# Fitting a minibinder to a bacterial cupin domain

The surface this binder covers runs from a tryptophan-bearing loop through a short, polar helix into the target's last strand, with a hydrophobic patch and several charged side chains nearby. It belongs to a bacterial (S)-ureidoglycine aminohydrolase cupin domain-containing protein.

Target sequence: MIMKIIKKNQVEKVKNSHTCMVMEYPLRDTEINGAIAEILGRYPHEGWIMNMICKELVYVLSGKVDLAVLGKKVKLEEGDEAIIMPKEKFYWEGRCKLFIACTPAWCSSQYKEEV

Starting binder, 69 residues: NEMTEEEKAATEPLRRRVRRLLRRLIRKSEAEGLKGQARAARRQLRKSAREEYAELEPAKKGAEILLAQ

Predicted structure:
């Protein structure tokens, strides 16, 4: 079978900070993967993060959040969608639940922090 | 067909290289005060033990890009 499935009881919970909890779905595909993120404040707490390789497609499942990318800050709410391009510095600020898909598949060795 | 034990052993050189790169990345990130980046690299290091060839190559590329910064 070439289809890949992760049921919700198989997710891997990763606490990025007290303001960001991520449920990673270990589908083990190299071209795309997905996750659910809960944002409860500012993430990161200070500074910026970026993906050096991946595009990050984000859909707001619930709540409201500001997405700051470079010099622009955009308010997003349930039903809104955004793509954050590689090497774009960003942060989240708000209270929301996000579906996130990355292509190519996200790996943590390409995750960069800047303060 | 299915990957043999010999094929699994063939990924060990790449796995060792990925682990070396990630250890360097962790040290560099800590020295620069980038705690979140260091934590992410540690997580990738733990995962590398169970990753197959196709997953190890992107992990290597990511570490190489960050170390070049």

The binder's second and third helices supply most of the contacts. Each trial mutates the current lead, meaning the best design so far. However believable, the structures and binding effects here are all computed, not measured.

## Trial 1: P58Y and A63T

In the binder's third helix, Pro58 grazes target Cys107 and Ser109, and Ala63 brushes Ser109. Together, P58Y and A63T are expected to improve binding, and both are kept.

Tyr58 rests against target Ile53, Pro104, Ala105 and Cys107 and hydrogen-bonds to the Ala105 backbone, while Thr63 gains a backbone bond with Ser109. The ring probably covers nonpolar surface that proline left open, though either mutation could be responsible.

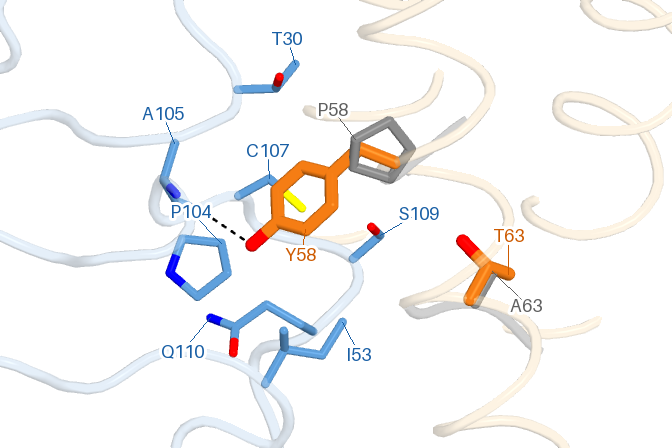
P58Y and A63T near target Ile53, Ala105 and Ser109, with old side chains gray, new ones orange and target residues blue. Dashes in these pictures mark polar contacts in a single prediction; some don't hold up in repeat predictions, and the text doesn't count them.

## Trial 2: A40M, Q44S and K47E

In the binder's second helix, Ala40 touches target Ser108 and Tyr111, Gln44 hydrogen-bonds to Ser108, and Lys47 pairs with Glu24. It seems from the prediction that this variant binds more strongly than the current lead, so all three carry forward.

Met40 additionally reaches target Trp106, Ser44 bonds to Ser108 and Ser109, and Glu47 gives up the salt bridge. Flexible methionine fitting against aromatic rings may help outweigh that loss.

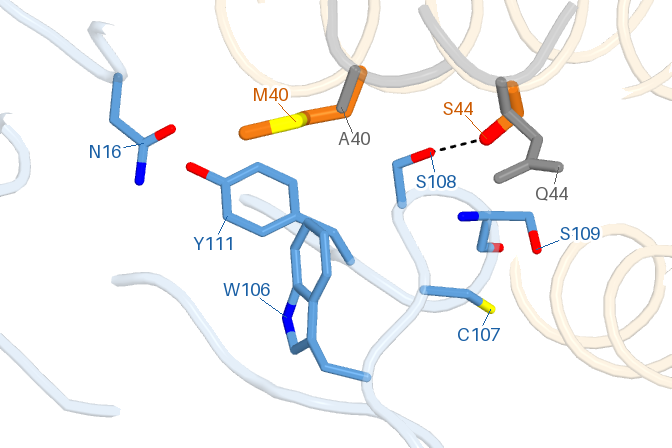
A40M and Q44S beside target Trp106, Ser108, Ser109 and Tyr111.

## Trial 3: M40L and G62T

Binder Met40 lies against target Trp106, Ser108 and Tyr111, while Gly62 skims Ile53, Ser109 and Gln110. The modelled variant engages the target far less strongly than the current lead does.

No reliable binding arrangement emerges. Threonine may not fit where glycine sat, or branched leucine may replace methionine poorly.

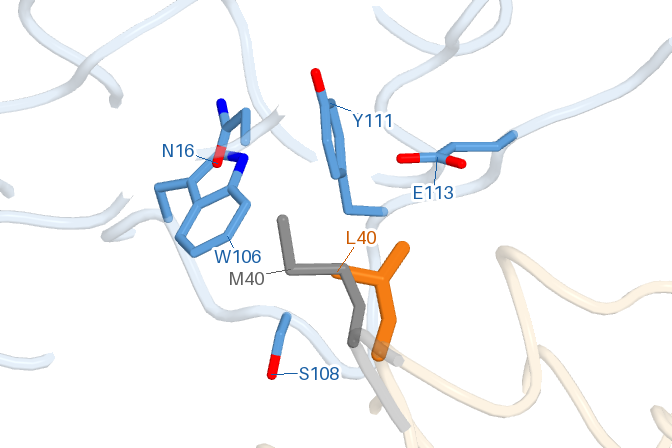
M40L with target Trp106, Ser108 and Tyr111.

## Trial 4: L34A and L66P

Leu34, in a binder loop, touches target Glu113 and Val115; Leu66, in the third helix, meets Gln110, Tyr111 and Lys112. Against the target, this variant is predicted to perform much worse than the current lead.

Its position is uncertain. Proline plausibly disrupts the helix, and alanine offers less packing surface.

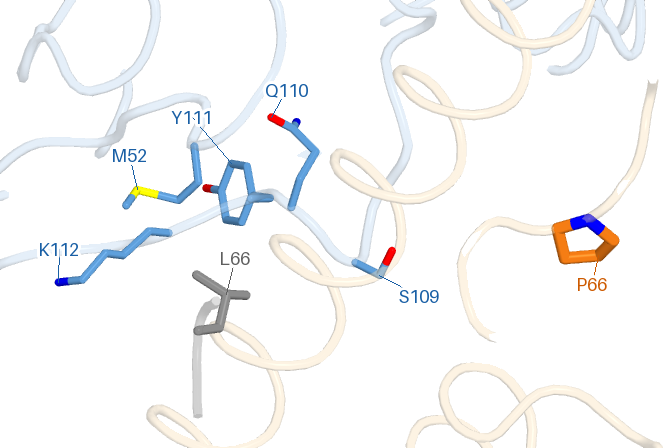
L66P overlaid on the earlier design's pose, near target Gln110, Tyr111 and Lys112.

## Trial 5: T11I, Y58Q and L66N

Binder Thr11, in the first helix, has no lasting target contact. Tyr58 covers the target's Pro104 patch, and Leu66 its Gln110 to Lys112 stretch. Predicted summary for the trio: a large setback.

There are no dependable contacts to interpret. Losing the aromatic ring is one possible cause.

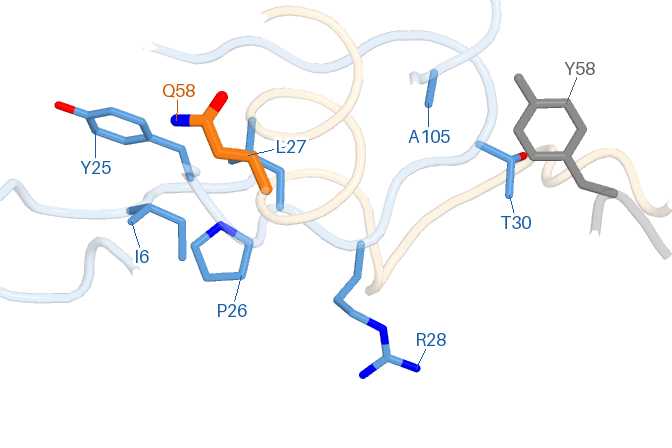
Y58Q overlaid on the earlier design's pose, with target Tyr25, Arg28 and Thr30.

## Trial 6: S44Q, Y58P and T63A

Binder Ser44 bonds to target Ser108 and Ser109, Tyr58 to Ala105, and Thr63 to Ser109. Restoring all three starting residues is expected to weaken binding.

Gln44 still bonds to both target serines, but Pro58 and Ala63 make only glancing contact. The missing tyrosine packing is a likely contributor.

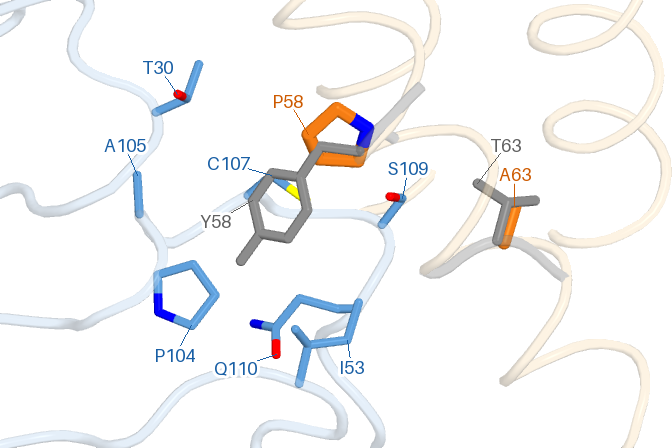
Y58P and T63A near target Ile53, Cys107 and Ser109.

## Trial 7: M40Y and A59R

Binder Met40 sits against target Trp106 and Tyr111, and the Ala59 backbone bonds to Ser109. In the model, this variant seems to bind far less strongly than the current lead.

Tyr40 adds hydrogen bonds to target Asn16 and Tyr43, and Arg59 bonds to Ser109. However, binder Leu34, Gly36 and Gln37 lose contacts with target Lys112 and Glu113, suggesting that the added bulk shifts the binder off that strand.

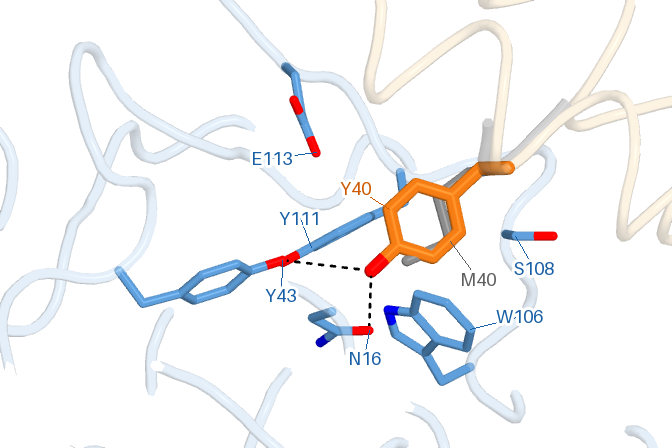
M40Y among target Asn16, Tyr43, Trp106 and Tyr111.

## Trial 8: S44R and E47M

Binder Ser44 nestles against target Ser108 and Ser109, while Glu47 hardly reaches Ser108. As computed, the variant engages the target much more weakly than the current lead does.

It finds no convincing placement, perhaps because arginine crowds the target's short helix.

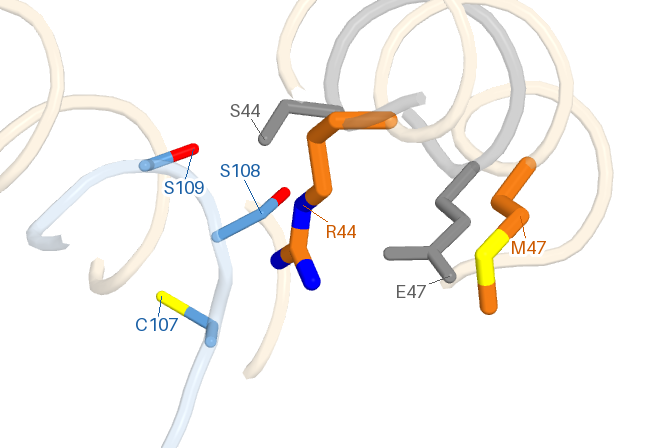
S44R and E47M beside target Cys107, Ser108 and Ser109.

## Trial 9: A54N, G62Q and I65R

Binder Ala54 grazes target Thr30, Gly62 skims the short helix, and Ile65 lies on Met52 and Ile53. This variant's predicted performance is far below the current lead's.

The complex is poorly defined. Glutamine may lack room, and charged arginine seems ill suited to a hydrophobic patch.

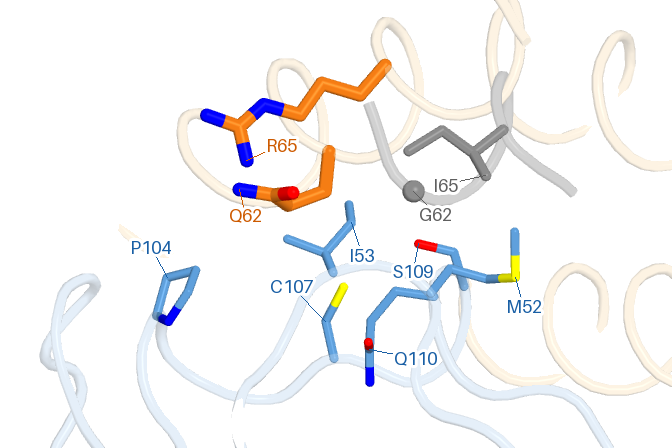
G62Q and I65R with target Met52, Ile53 and Gln110.

## Trial 10: L34R, M40L and Y58L

Binder Leu34 touches target Glu113 and Val115, Met40 spans Trp106 and Tyr111, and Tyr58 covers the Pro104 patch. The computed verdict: a major setback.

Arg34 pairs with target Glu114 but approaches the like-charged Lys112. Leu40 retains only target Tyr111, Leu58 only Pro104 and Cys107, and the binder's hydrogen bonds to Glu113 disappear. A new salt bridge apparently cannot repay these losses.

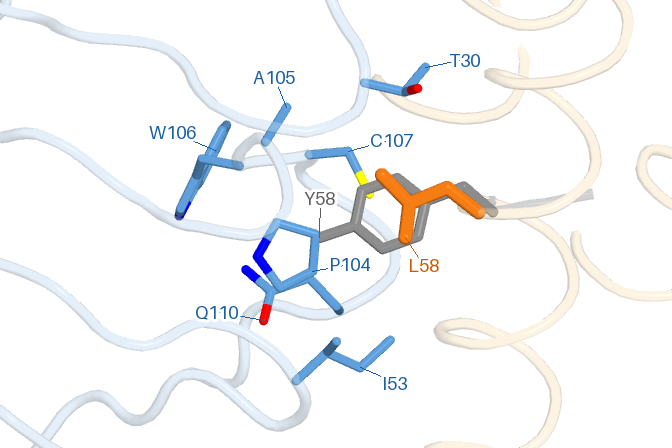
Y58L near target Ile53, Pro104, Ala105 and Cys107.

## Trial 11: Y58W and G62T

Binder Tyr58 bonds to the target's Ala105 backbone, and Gly62, one turn along, just brushes Ser109. These mutations are expected to weaken binding sharply.

No trustworthy pose results. Both variants carrying G62T fare badly, which suggests crowding, although tryptophan is also bulkier than tyrosine and lacks its hydroxyl.

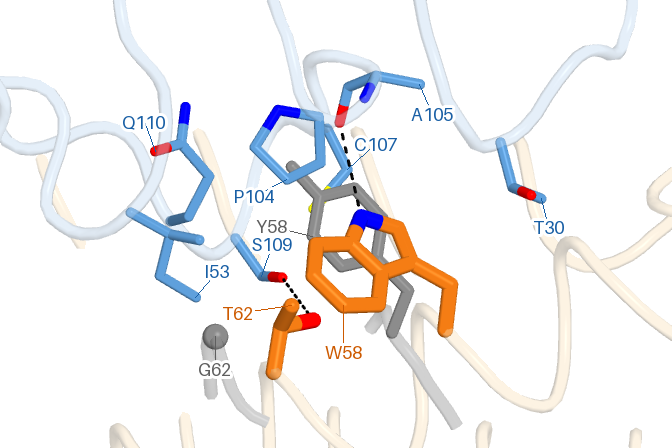
Y58W and G62T near target Ile53, Ala105 and Ser109.

## Trial 12: S44L, E55Y and T63L

Binder Ser44 and Thr63 bond to the target's short helix, while Glu55 forms a salt bridge with target Arg28. Modelling suggests that this variant binds much less strongly than the current lead.

Leu44 and Leu63 both lean on target Ser109, and Tyr55 bonds to the Arg28 backbone. The added packing probably fails to replace the salt bridge and Ser44's polar contacts.

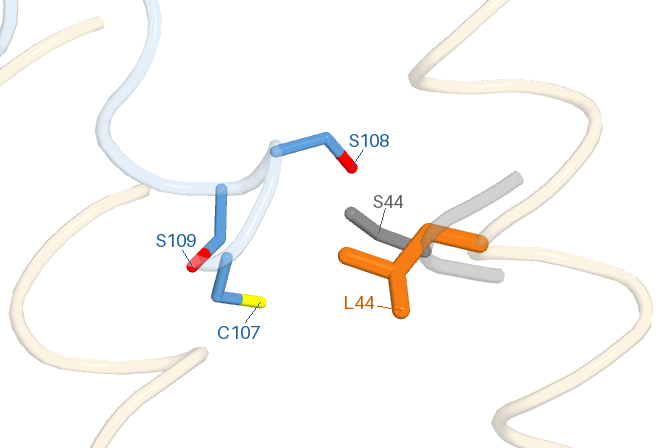
S44L beside target Cys107, Ser108 and Ser109.

## Trial 13: Q37E and Y58R

Binder Gln37 touches target Lys112 and hydrogen-bonds with Glu113, while Tyr58 covers the Pro104 patch. The variant is predicted to engage the target far more weakly than the current lead does.

Its contacts are unresolved. Glutamate could repel target Glu113, and arginine would bring charge to a largely nonpolar site.

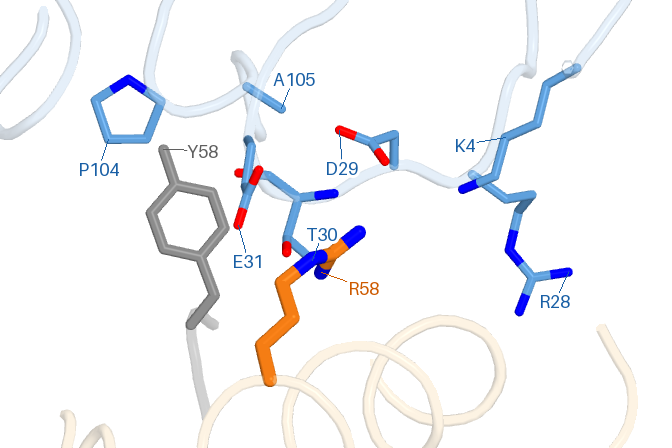
Y58R overlaid on the earlier design's pose, with target Asp29, Thr30 and Pro104.

## Trial 14: Q37M, E55S and L66V

Binder Gln37 bonds with target Glu113, Glu55 pairs with Arg28, and Leu66 meets Gln110 through Lys112. Against the target, the modelled variant performs much worse than the current lead.

Met37 keeps the packing without the hydrogen bonds, Ser55 loses the salt bridge, and Val66 touches target Met52 and Gln110. The lost polar links are plausible causes.

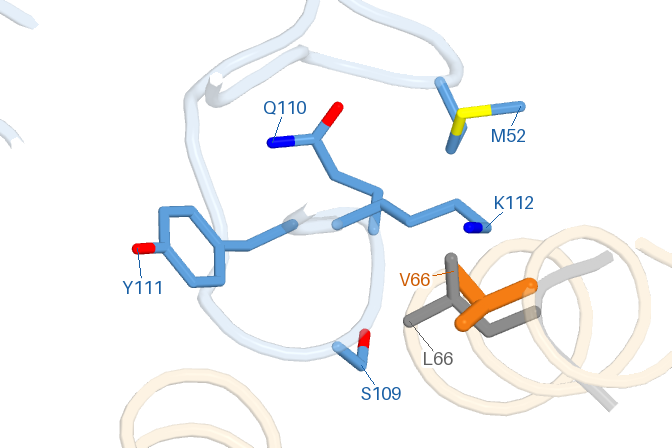
L66V with target Met52, Gln110 and Lys112.

## Trial 15: Q37N, A59T and I65V

Binder Gln37 holds target Glu113, Ala59 bonds to Ser109, and Ile65 covers Met52 and Ile53. The prediction in brief: a large step back.

Asn37 bonds to the backbone of target Tyr111 and Glu113, but binder Leu34 and Gly36 lose Glu113. Thr59 keeps its backbone bond, and Val65 loses target Ile53. The shorter side chains at 37 and 65 may compromise the fit.

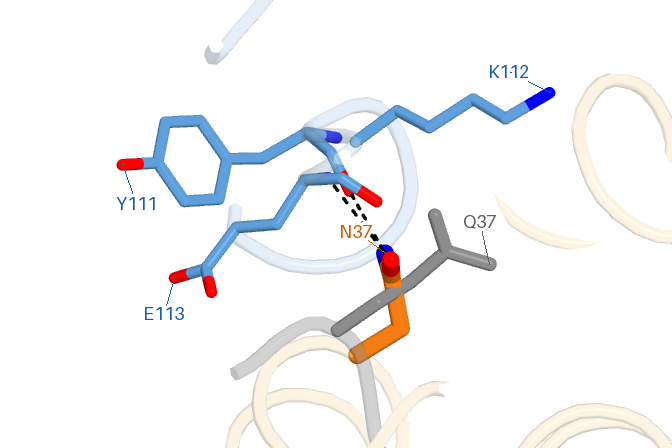
Q37N beside target Tyr111, Lys112 and Glu113.

## Trial 16: E52T, A54E and Y58P

Binder Glu52 and Ala54 lightly touch target Arg28 and Thr30, respectively, while Tyr58 lies on the Pro104 patch. This combination is expected to weaken binding greatly.

The binder cannot be placed reliably. Removing the tyrosine is again a reasonable suspect.

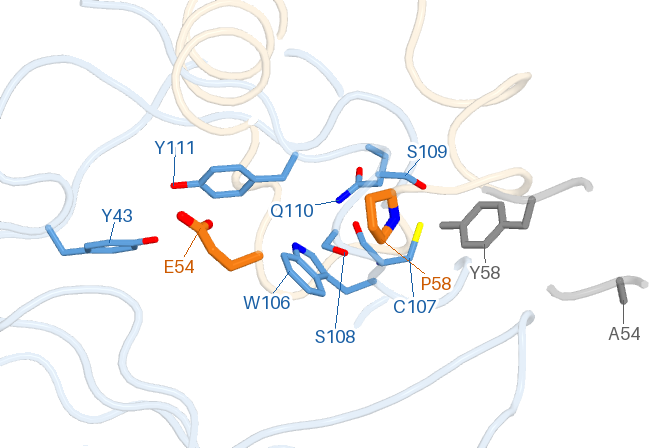
Y58P and A54E overlaid on the earlier design's pose, with target Trp106, Cys107 and Ser109.

## Trial 17: R43E, E51K and A54T

Binder Arg43 forms a salt bridge with target Glu24, while Glu51 and Ala54 graze target Arg28 and Thr30. The computed variant appears to bind far less strongly than the current lead.

No clear pose emerges, but reversing the charge at 43 would plausibly turn attraction into repulsion.

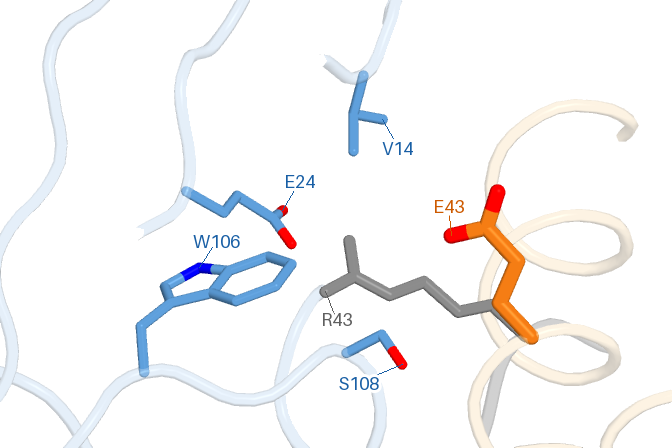
R43E with target Val14, Glu24 and Ser108.

## Trial 18: E52D, T63A and L66N

Binder Glu52 brushes target Arg28, Thr63 shares a backbone bond with Ser109, and Leu66 rests on Gln110 through Lys112. This variant is predicted to engage the target more strongly than the current lead does, and replaces it.

Asn66 hydrogen-bonds to the backbone of target Ser109 and Tyr111 while still touching Lys112. Binder Asp52 and Ala63 make little contact, and Ser44 loses hydrogen bonds. Satisfying exposed target backbone with an amide may explain the gain, though it is not isolated. L66N also appears in trial 5, so that setback more likely reflects its companions.

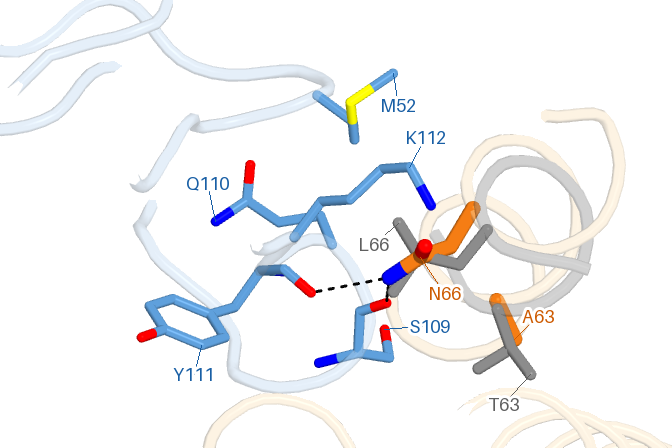
L66N and T63A near target Ser109, Tyr111 and Lys112.

## The resulting design

The trial 18 variant is the best overall, with predicted binding far better than the start's. It carries A40M, Q44S, K47E, E52D, P58Y and L66N, with position 63 back to alanine.

Final sequence: NEMTEEEKAATEPLRRRVRRLLRRLIRKSEAEGLKGQARMARRSLRESAREDYAELEYAKKGAEINLAQ

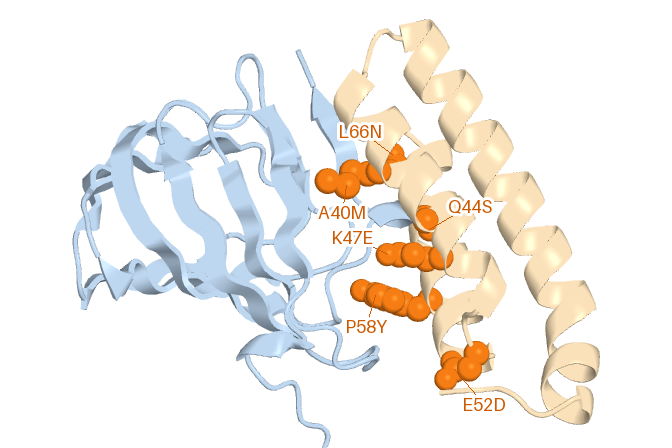
The final complex, with the target pale blue, the binder pale orange and side chains that differ from the start as orange spheres.

## What this target wants

Because mutations come in groups, single-position lessons are inferences. The predictions favor tyrosine at binder position 58, covering target Ile53 and Pro104 while bonding to Ala105, and methionine at 40, against target Trp106 and Tyr111. Isoleucine at 65 suits the target's Met52 and Ile53.

Along the target's short helix and last strand, they favor polar binder residues: glutamine at 37, a small serine at 44 and asparagine at 66. Binder Arg43 and Glu55 supply opposite charges for target Glu24 and Arg28.

They disfavor variants that enlarge binder Gly62, replace Tyr58 or Met40, put proline at 66, bring charge onto the hydrophobic patches, or add contacts at the cost of the hydrogen bonds to target Glu113.